Designing a small binder for a BlaI/MecI/CopY family regulator

The chemical problem at this site is how to cover a surface that is partly greasy and partly charged. Our target, a BlaI/MecI/CopY family transcriptional regulator from the PVC group of bacteria, presents leucine and methionine among arginines, lysines and glutamates. A binder must shield the nonpolar atoms while leaving the charges with partners or with water. All structures and binding effects here are computed rather than measured, and may be mistaken.

The target: MDRCEPDKLSRRERQIMDLLFENKELSALDVQERMEDAPGYSAVRTMLRLLEEKGHVTHRTSGRKYLYTPVQSRRSASRGAMRRLLNTFFDNSAEQAIASLLDISSGKLNPEEYGRLSALIEKAKRR

Our starting binder, 88 residues long: RPPTDREVVRMAERYYRRFLRAIARGELDDYYSTGVFEDPRGVSFAFSAMGIAYAALDDEPDRMYRFRLRRGRVRLVRSGPEEDMRRR

Modelled complex:
Amino acid sequence: MDRCEPDKLSRRERQIMDLLFENKELSALDVQERMEDAPGYSAVRTMLRLLEEKGHVTHRTSGRKYLYTPVQSRRSASRGAMRRLLNTFFDNSAEQAIASLLDISSGKLNPEEYGRLSALIEKAKRR
Amino acid sequence: RPPTDREVVRMAERYYRRFLRAIARGELDDYYSTGVFEDPRGVSFAFSAMGIAYAALDDEPDRMYRFRLRRGRVRLVRSGPEEDMRRR
């Protein structure tokens, strides 16, 4: 499997998908309000319609508006994104990726969080 | 004041040609060939390399258009309320 499957979205379409994964359900207006450099409402509506046609988004009706959600679960999408990140920047090395994450997080984790991370590592070693 | 159906189709034809030229020139600002255009007359278009496009009007939310794109040509498939576009 190559890299041409889940990244067949434009930059703006990816923005929308990220918002939907972050917020569970959003109306078209909700999406527009949250986008950086948001296009007009009609443009957001056409993009959502197209994403649904492509199978990335589904909706349900709530009153007079549609609430959009991703078709793919957040967990599944997250795993795919993580795999692509490892492949693209870290030579498929979990060690390199973890080192980078810790660098980025320097000073942002409390001792309890570090303890939980250590426990996860110890658990993984027993497999 | 709002564009007629015929005018929306002509707009779609113009923006589709611009979409195709952008692809041919390698001017994709995204990783996937999808183009969005906002016409000053309040109509927005989204084109996909999959051969489908949609248009919607700012002032008439019940007027959405679905197009099929093939070999440089635009064909109106359906127009009407957004609800009609979401049904299979």
């Amino acid at each position: 499997m190559d890299r041409c499957e889940p990244d067949k979205l434009s930059r703006r379409e990816r923005q929308i998908m990220d918002l939907l994964f972050e917020n569970k359900e959003l109306s078209a207006l909700d999406v527009q309000e949250r986008m950086e450099d948001a296009p007009g409402y009609s443009a957001v509506r056409t993009m959502l319609r197209l994403l649904e046609e492509k199978g990335h988004v589904t909706h349900r009706t709530s009153g007079r508006k549609y609430l959009y959600t991703p078709v793919q679960s957040r967990r599944s999408a997250s795993r795919g994104a993580m795999r692509r990140l490892l492949n693209t920047f870290f030579d498929n090395s979990a060690e390199q990726a973890i080192a980078s994450l810790l660098d980025i997080s320097s000073g942002k984790l409390n001792p309890e969080e570090y303890g939980r991370l250590s426990a996860l590592i110890e658990k993984a070693k027993r497999r | 004041r709002p564009p007629t159906d015929r005018e929306v189709v002509r707009m779609a034809e113009r923006y589709y040609r611009r979409f195709l030229r952008a692809i041919a020139r390698g001017e994709l600002d995204d990783y996937y060939s999808t183009g969005v255009f906002e016409d000053p007359r309040g109509v927005s278009f989204a084109f996909s390399a999959m051969g489908i496009a949609y248009a919607a009007l700012d002032d008439e939310p019940d007027r959405m258009y679905r197009f099929r794109l093939r070999r440089g040509r635009v064909r109106l498939v359906r127009s009407g309320p957004e609800e009609d576009m979401r049904r299979r």

The binder lays a sheet across the target's helical stretch from Ser42 to Lys54, with loops reaching to either side. Each candidate is made from the best design so far, which we call the baseline.

1. We evaluate tyrosine in place of Glu38 with leucine in place of Ala46, and the predicted verdict is severely detrimental. In the baseline, Glu38 hydrogen-bonds to the backbone of target Gly40, and Ala46 rests on target Thr46. Now no reliable binding pose emerges. Both replacements are larger, so crowding is plausible, but we cannot say which matters.

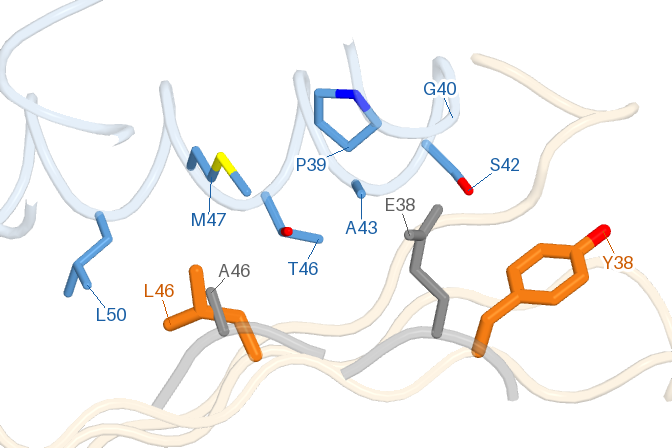
Leucine at binder position 46 and tyrosine at 38 near target Gly40, Ala43 and Thr46, with old side chains gray, new ones orange and target residues blue. Each close-up shows one of several predicted models, with close polar atoms joined by dashes; the discussion ignores those that don't recur across predictions.

2. Predicted affinity with asparagine in place of Pro61 and valine in place of Arg66 is reduced. The backbone hydrogen bond from position 61 to target Arg45 disappears, as does Arg66's salt bridge to target Glu53. Other binder backbone groups pick up Arg45, but bonds to target Ser42 are lost, suggesting a rearranged loop.

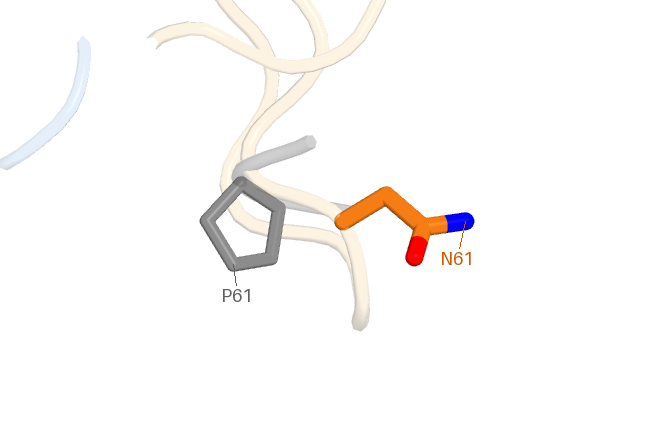
Asparagine in place of binder Pro61, with the old binder overlaid on the new pose and no target residue near enough to draw.

3. With glutamine in place of Arg66 alone, the binder is expected to hold about as strongly as before. Glutamine only grazes target Glu53, so the salt bridge appears dispensable. Such bridges often gain little when water competes for both charges. We keep the baseline.

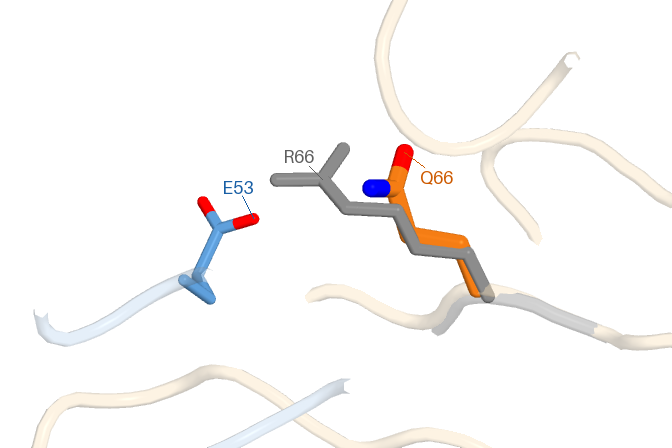
Glutamine in place of binder Arg66, beside target Glu53.

4. Carrying glutamine in place of Met50 and tryptophan in place of Ala56, the binder is predicted to bind far worse than the baseline. Met50 lies against target Lys54 and Ala56 against target Ser42, but the candidate finds no dependable pose. An indole may not fit where a methyl group sits, though the glutamine could also contribute.

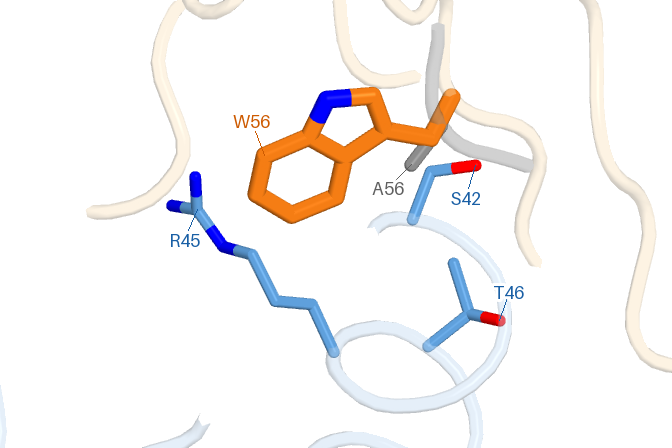
Tryptophan in place of binder Ala56, with target Ser42, Arg45 and Thr46.

5. For tyrosine in place of Thr34, the computed verdict is detrimental. Like threonine, it touches target Glu13 and hydrogen-bonds to target Lys54, and it also reaches target Leu50. Meanwhile, binder Arg86 loses its hold on target Tyr66 and Tyr68. These contacts offer no clear explanation, but extra touching evidently need not help.

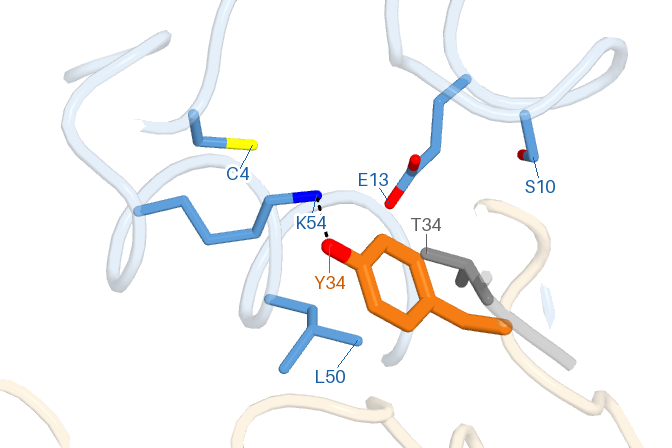
Tyrosine in place of binder Thr34, with target Glu13, Leu50 and Lys54.

6. Modelled affinity falls sharply with leucine in place of Phe45 and glutamate in place of Ala55, and no convincing pose remains. Both original residues merely brush target Thr46. Because side chains alternate along a strand, they probably face the binder's own core, where a smaller residue or a buried charge could upset the fold.

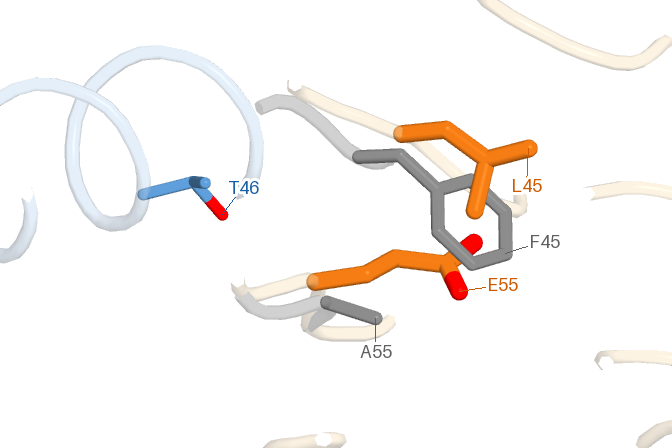
Leucine at binder position 45 and glutamate at 55, with target Thr46.

7. Given aspartate in place of Tyr31 and arginine in place of Ser44, the binder is predicted to bind much more weakly. Tyr31 has no lasting target contact, whereas Ser44 nestles against target Ser42 and Ala43, hydrogen-bonding to the latter's backbone. The candidate has no trustworthy pose, and arginine may be too long for that spot.

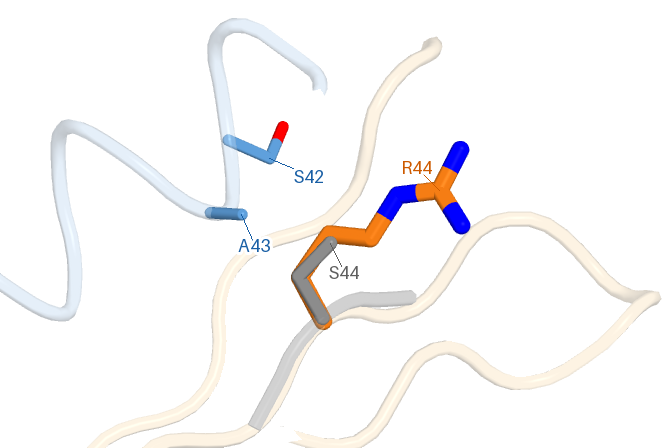
Arginine in place of binder Ser44, with target Ser42 and Ala43.

8. Carrying just aspartate in place of Tyr31, the binder is expected to outperform the baseline. Where tyrosine makes no steady contact, aspartate lightly touches target Lys8, Leu9 and Ser10. Its negative charge may suit this basic stretch. The result also points to the arginine as the previous candidate's problem. Asp31 joins the baseline.

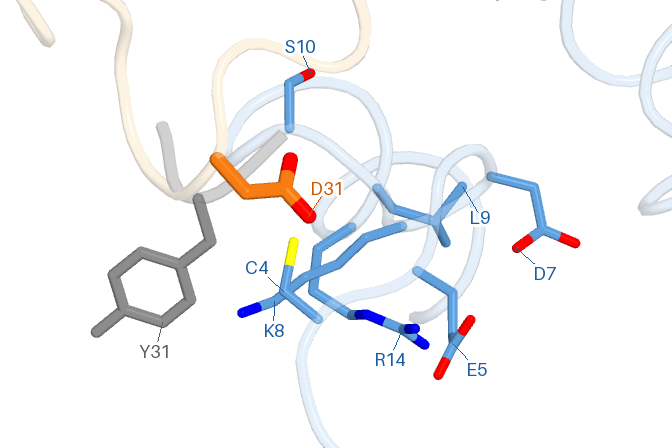
Aspartate in place of binder Tyr31, with target Lys8, Leu9, Ser10 and Arg14.

9. We assess asparagine in place of Thr34 with threonine in place of Phe45, and the prediction is strongly unfavorable. In this baseline Thr34 hydrogen-bonds to both Glu13 and Lys54 of the target, while asparagine only skims target Ser10. Position 45 still hardly meets the target. Lost bonds or a disturbed core could each be responsible.

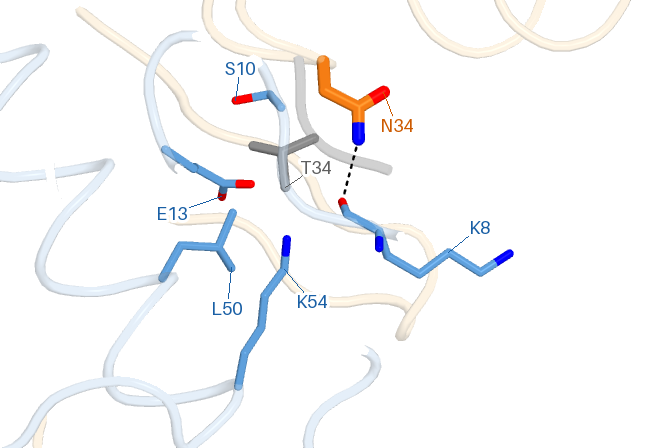
Asparagine in place of binder Thr34, with target Ser10, Glu13 and Lys54.

10. Predicted affinity with isoleucine in place of Glu83 is essentially unchanged. This tail residue trades a backbone hydrogen bond to target Tyr66 for packing against target Thr61, Arg64, Lys65 and Tyr66. Neighboring tail contacts shuffle too, perhaps cancelling any gain. The baseline stays.

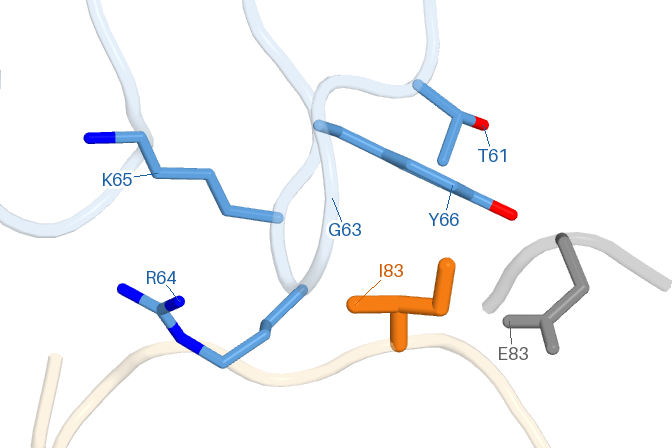
Isoleucine in place of binder Glu83, with target Thr61, Arg64, Lys65 and Tyr66, and the old binder overlaid on the new pose.

11. With tyrosine in place of both Asp30 and Thr34, the binder is expected to bind far more weakly. Position 30 leaves target Arg11, and position 34 exchanges its bonds to target Glu13 and Lys54 for contact with target Ser10. Tyrosine at 34 is already unfavorable alone, and removing an acid beside arginine may add to the cost.

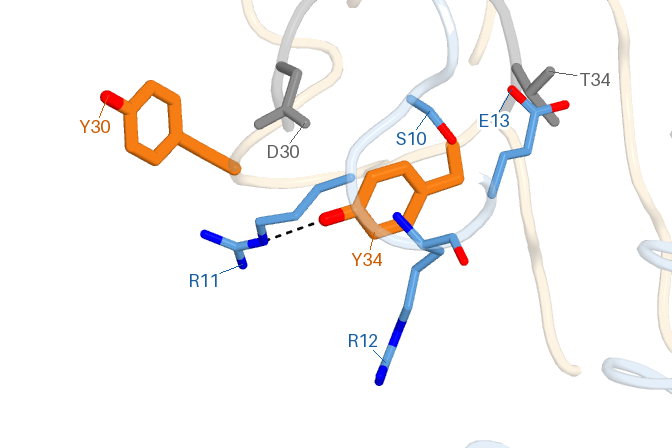
Tyrosines at binder positions 30 and 34, with target Ser10, Arg11 and Glu13, and the old binder overlaid on the new pose.

12. Carrying arginine in place of Ile52, the binder does worse than the baseline in the prediction. Isoleucine touches target Leu50 and Glu53. Arginine makes a salt bridge with Glu53 but gives up Leu50, so the charge pair seems a poor exchange for nonpolar packing.

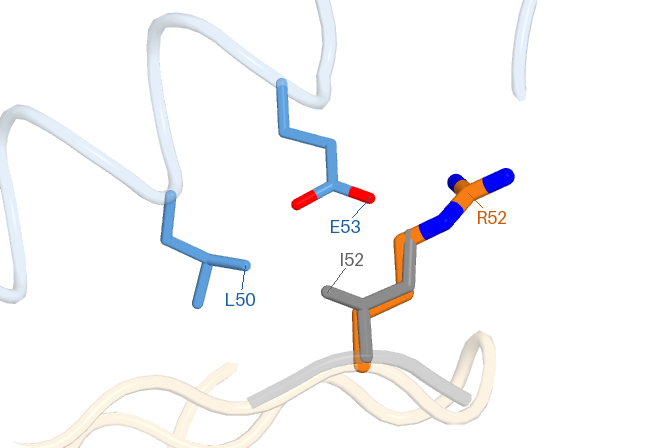
Arginine in place of binder Ile52, with target Leu50 and Glu53.

13. For serine in place of Ile52 with asparagine in place of Glu82, the modelled verdict is very damaging. Serine hydrogen-bonds to target Glu53 but also abandons Leu50. Position 82 loses its salt bridge to target Arg45 and its bond to target Tyr68, bonding to target Arg49 instead. We cannot divide the loss between the two mutations.

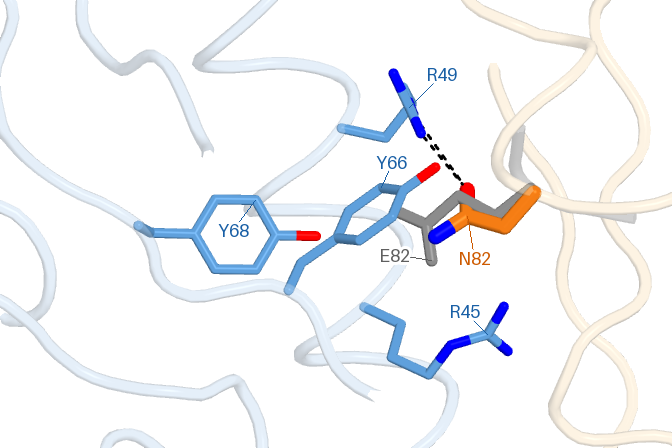
Asparagine in place of binder Glu82, with target Arg45, Arg49, Tyr66 and Tyr68.

14. Computed affinity with phenylalanine in place of Tyr54 is improved. Removing the hydroxyl removes hydrogen bonds to target Arg49 and Glu53, yet the ring still lies against both and against target Leu50. Perhaps those bonds never repay the cost of stripping water from the hydroxyl. Phe54 is carried forward.

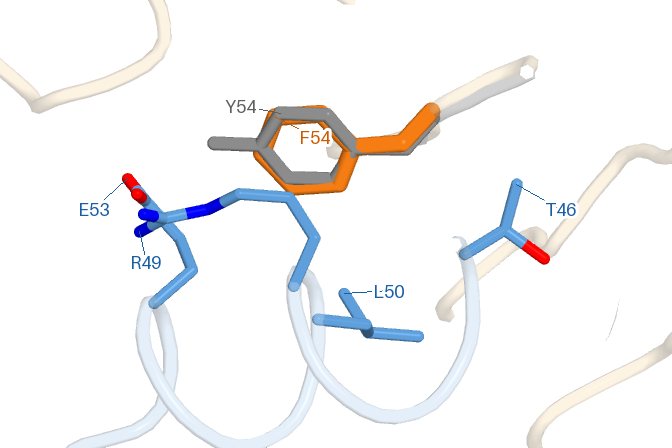
Phenylalanine in place of binder Tyr54, with target Thr46, Arg49, Leu50 and Glu53.

15. With phenylalanine in place of Ser44, predicted binding is much weaker. The ring reaches target Thr46, but serine's hydrogen bond to the backbone of target Ala43 goes, and binder Glu38 loses its grip on target Pro39, Gly40 and Ala43. As with arginine, bulk here seems to push the surfaces apart.

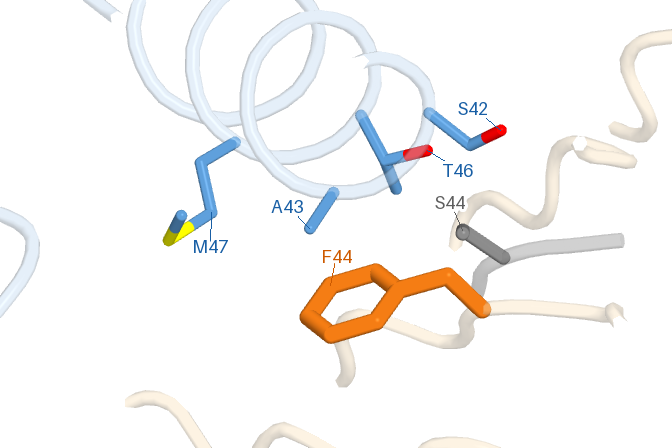
Phenylalanine in place of binder Ser44, with target Ser42, Ala43, Thr46 and Met47.

16. Carrying serine in place of Phe45, the binder is expected to fall far below the baseline. Only a glancing contact with target Thr46 is lost at this position, yet the pose moves. This single mutation supports the idea that Phe45 braces the sheet from behind.

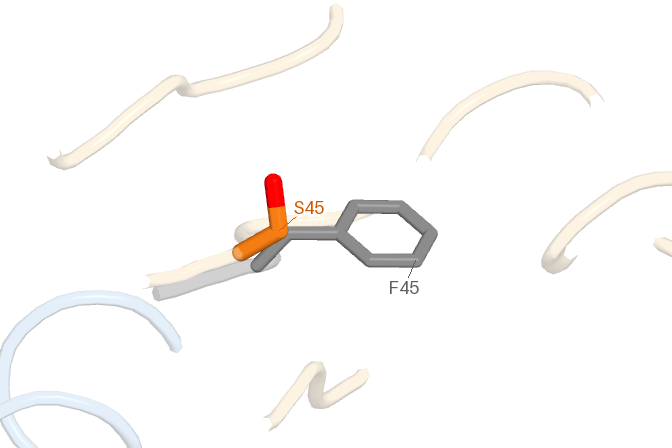
Serine in place of binder Phe45, with no target residue near enough to draw.

17. We evaluate aspartate in place of Glu38 with arginine in place of Glu83, and the predicted effect is detrimental. Aspartate keeps the charge but, one carbon shorter, misses the backbone of target Gly40 and scarcely reaches Ala43. Position 83 gains a backbone bond to target Tyr66. Lost reach is a plausible cause, though it is not isolated.

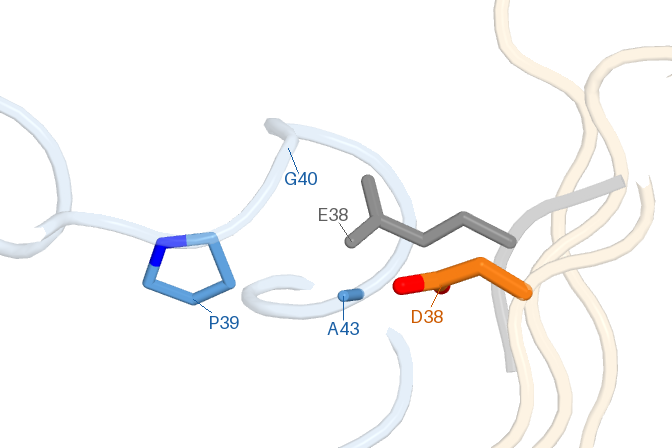
Aspartate in place of binder Glu38, with target Pro39, Gly40 and Ala43.

18. Modelled affinity is greatly reduced with methionine in place of Glu38 and phenylalanine in place of Asp58. Both new side chains find packing around target Ser42, but the hydrogen bonds these positions make to target Gly40 and Ser42 vanish. This end of the helix appears to prefer polar partners.

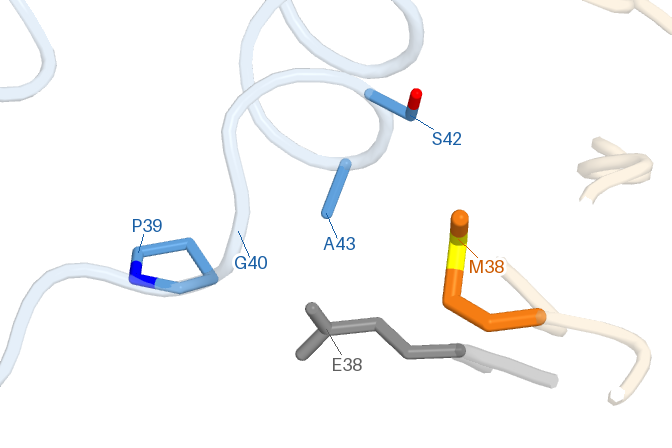
Methionine in place of binder Glu38, with target Pro39, Gly40, Ser42 and Ala43.

19. With valine in place of Ala46 and phenylalanine in place of Met64, the binder is predicted to bind more strongly. Valine keeps target Thr46 and adds Leu50, while phenylalanine keeps target Arg45 and Arg49 and adds Thr46. Together they probably fill the center more snugly, although neither is tested alone. We keep both.

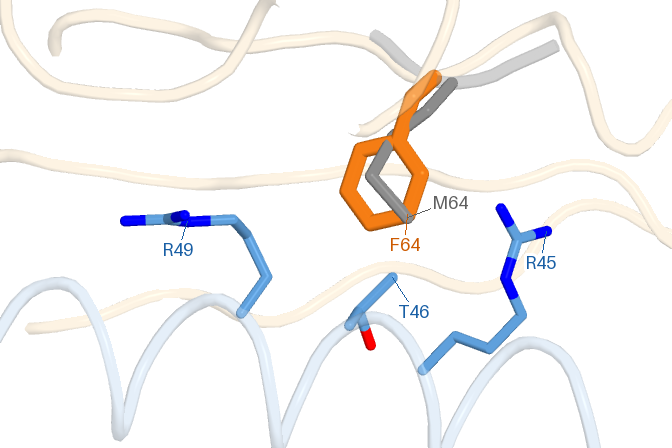
Phenylalanine in place of binder Met64, with target Arg45, Thr46 and Arg49.

That candidate is the best overall. It carries Asp31, Val46, Phe54 and Phe64, and is predicted to bind far better than the starting design, with a confidently modelled interface.

Its sequence: RPPTDREVVRMAERYYRRFLRAIARGELDDDYSTGVFEDPRGVSFVFSAMGIAFAALDDEPDRFYRFRLRRGRVRLVRSGPEEDMRRR

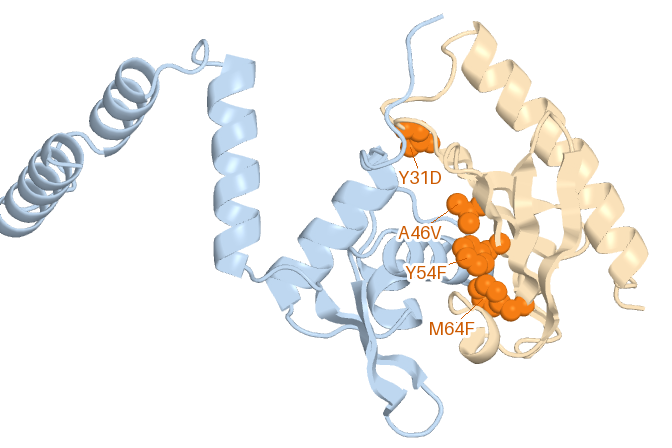
The final complex, with the target pale blue, the binder pale orange and side chains that differ from the start as orange spheres.

So what does this target want? The predictions favor a nonpolar center, with binder Val46, Ile52, Phe54 and Phe64 covering target Thr46, Leu50 and the stems of Arg45, Arg49 and Glu53. Binder Phe45 should stay, apparently as support from behind.

Around that center, they favor polar side chains of the right length: a small serine at binder position 44 against target Ala43, threonine at 34 between target Glu13 and Lys54, and aspartate at 31 by target Ser10 and Arg11. Paired mutations argue, less firmly, for keeping the binder's Glu38, Asp58 and Glu82 and a small residue at 56. Binder positions 66 and 83 each tolerate a substitution.

The predictions disfavor bulky side chains at 34 and 44, shrinking Phe45, and trading nonpolar packing at 52 for a salt bridge. On this surface, a close fit appears to matter more than additional polar bonds to target Glu53.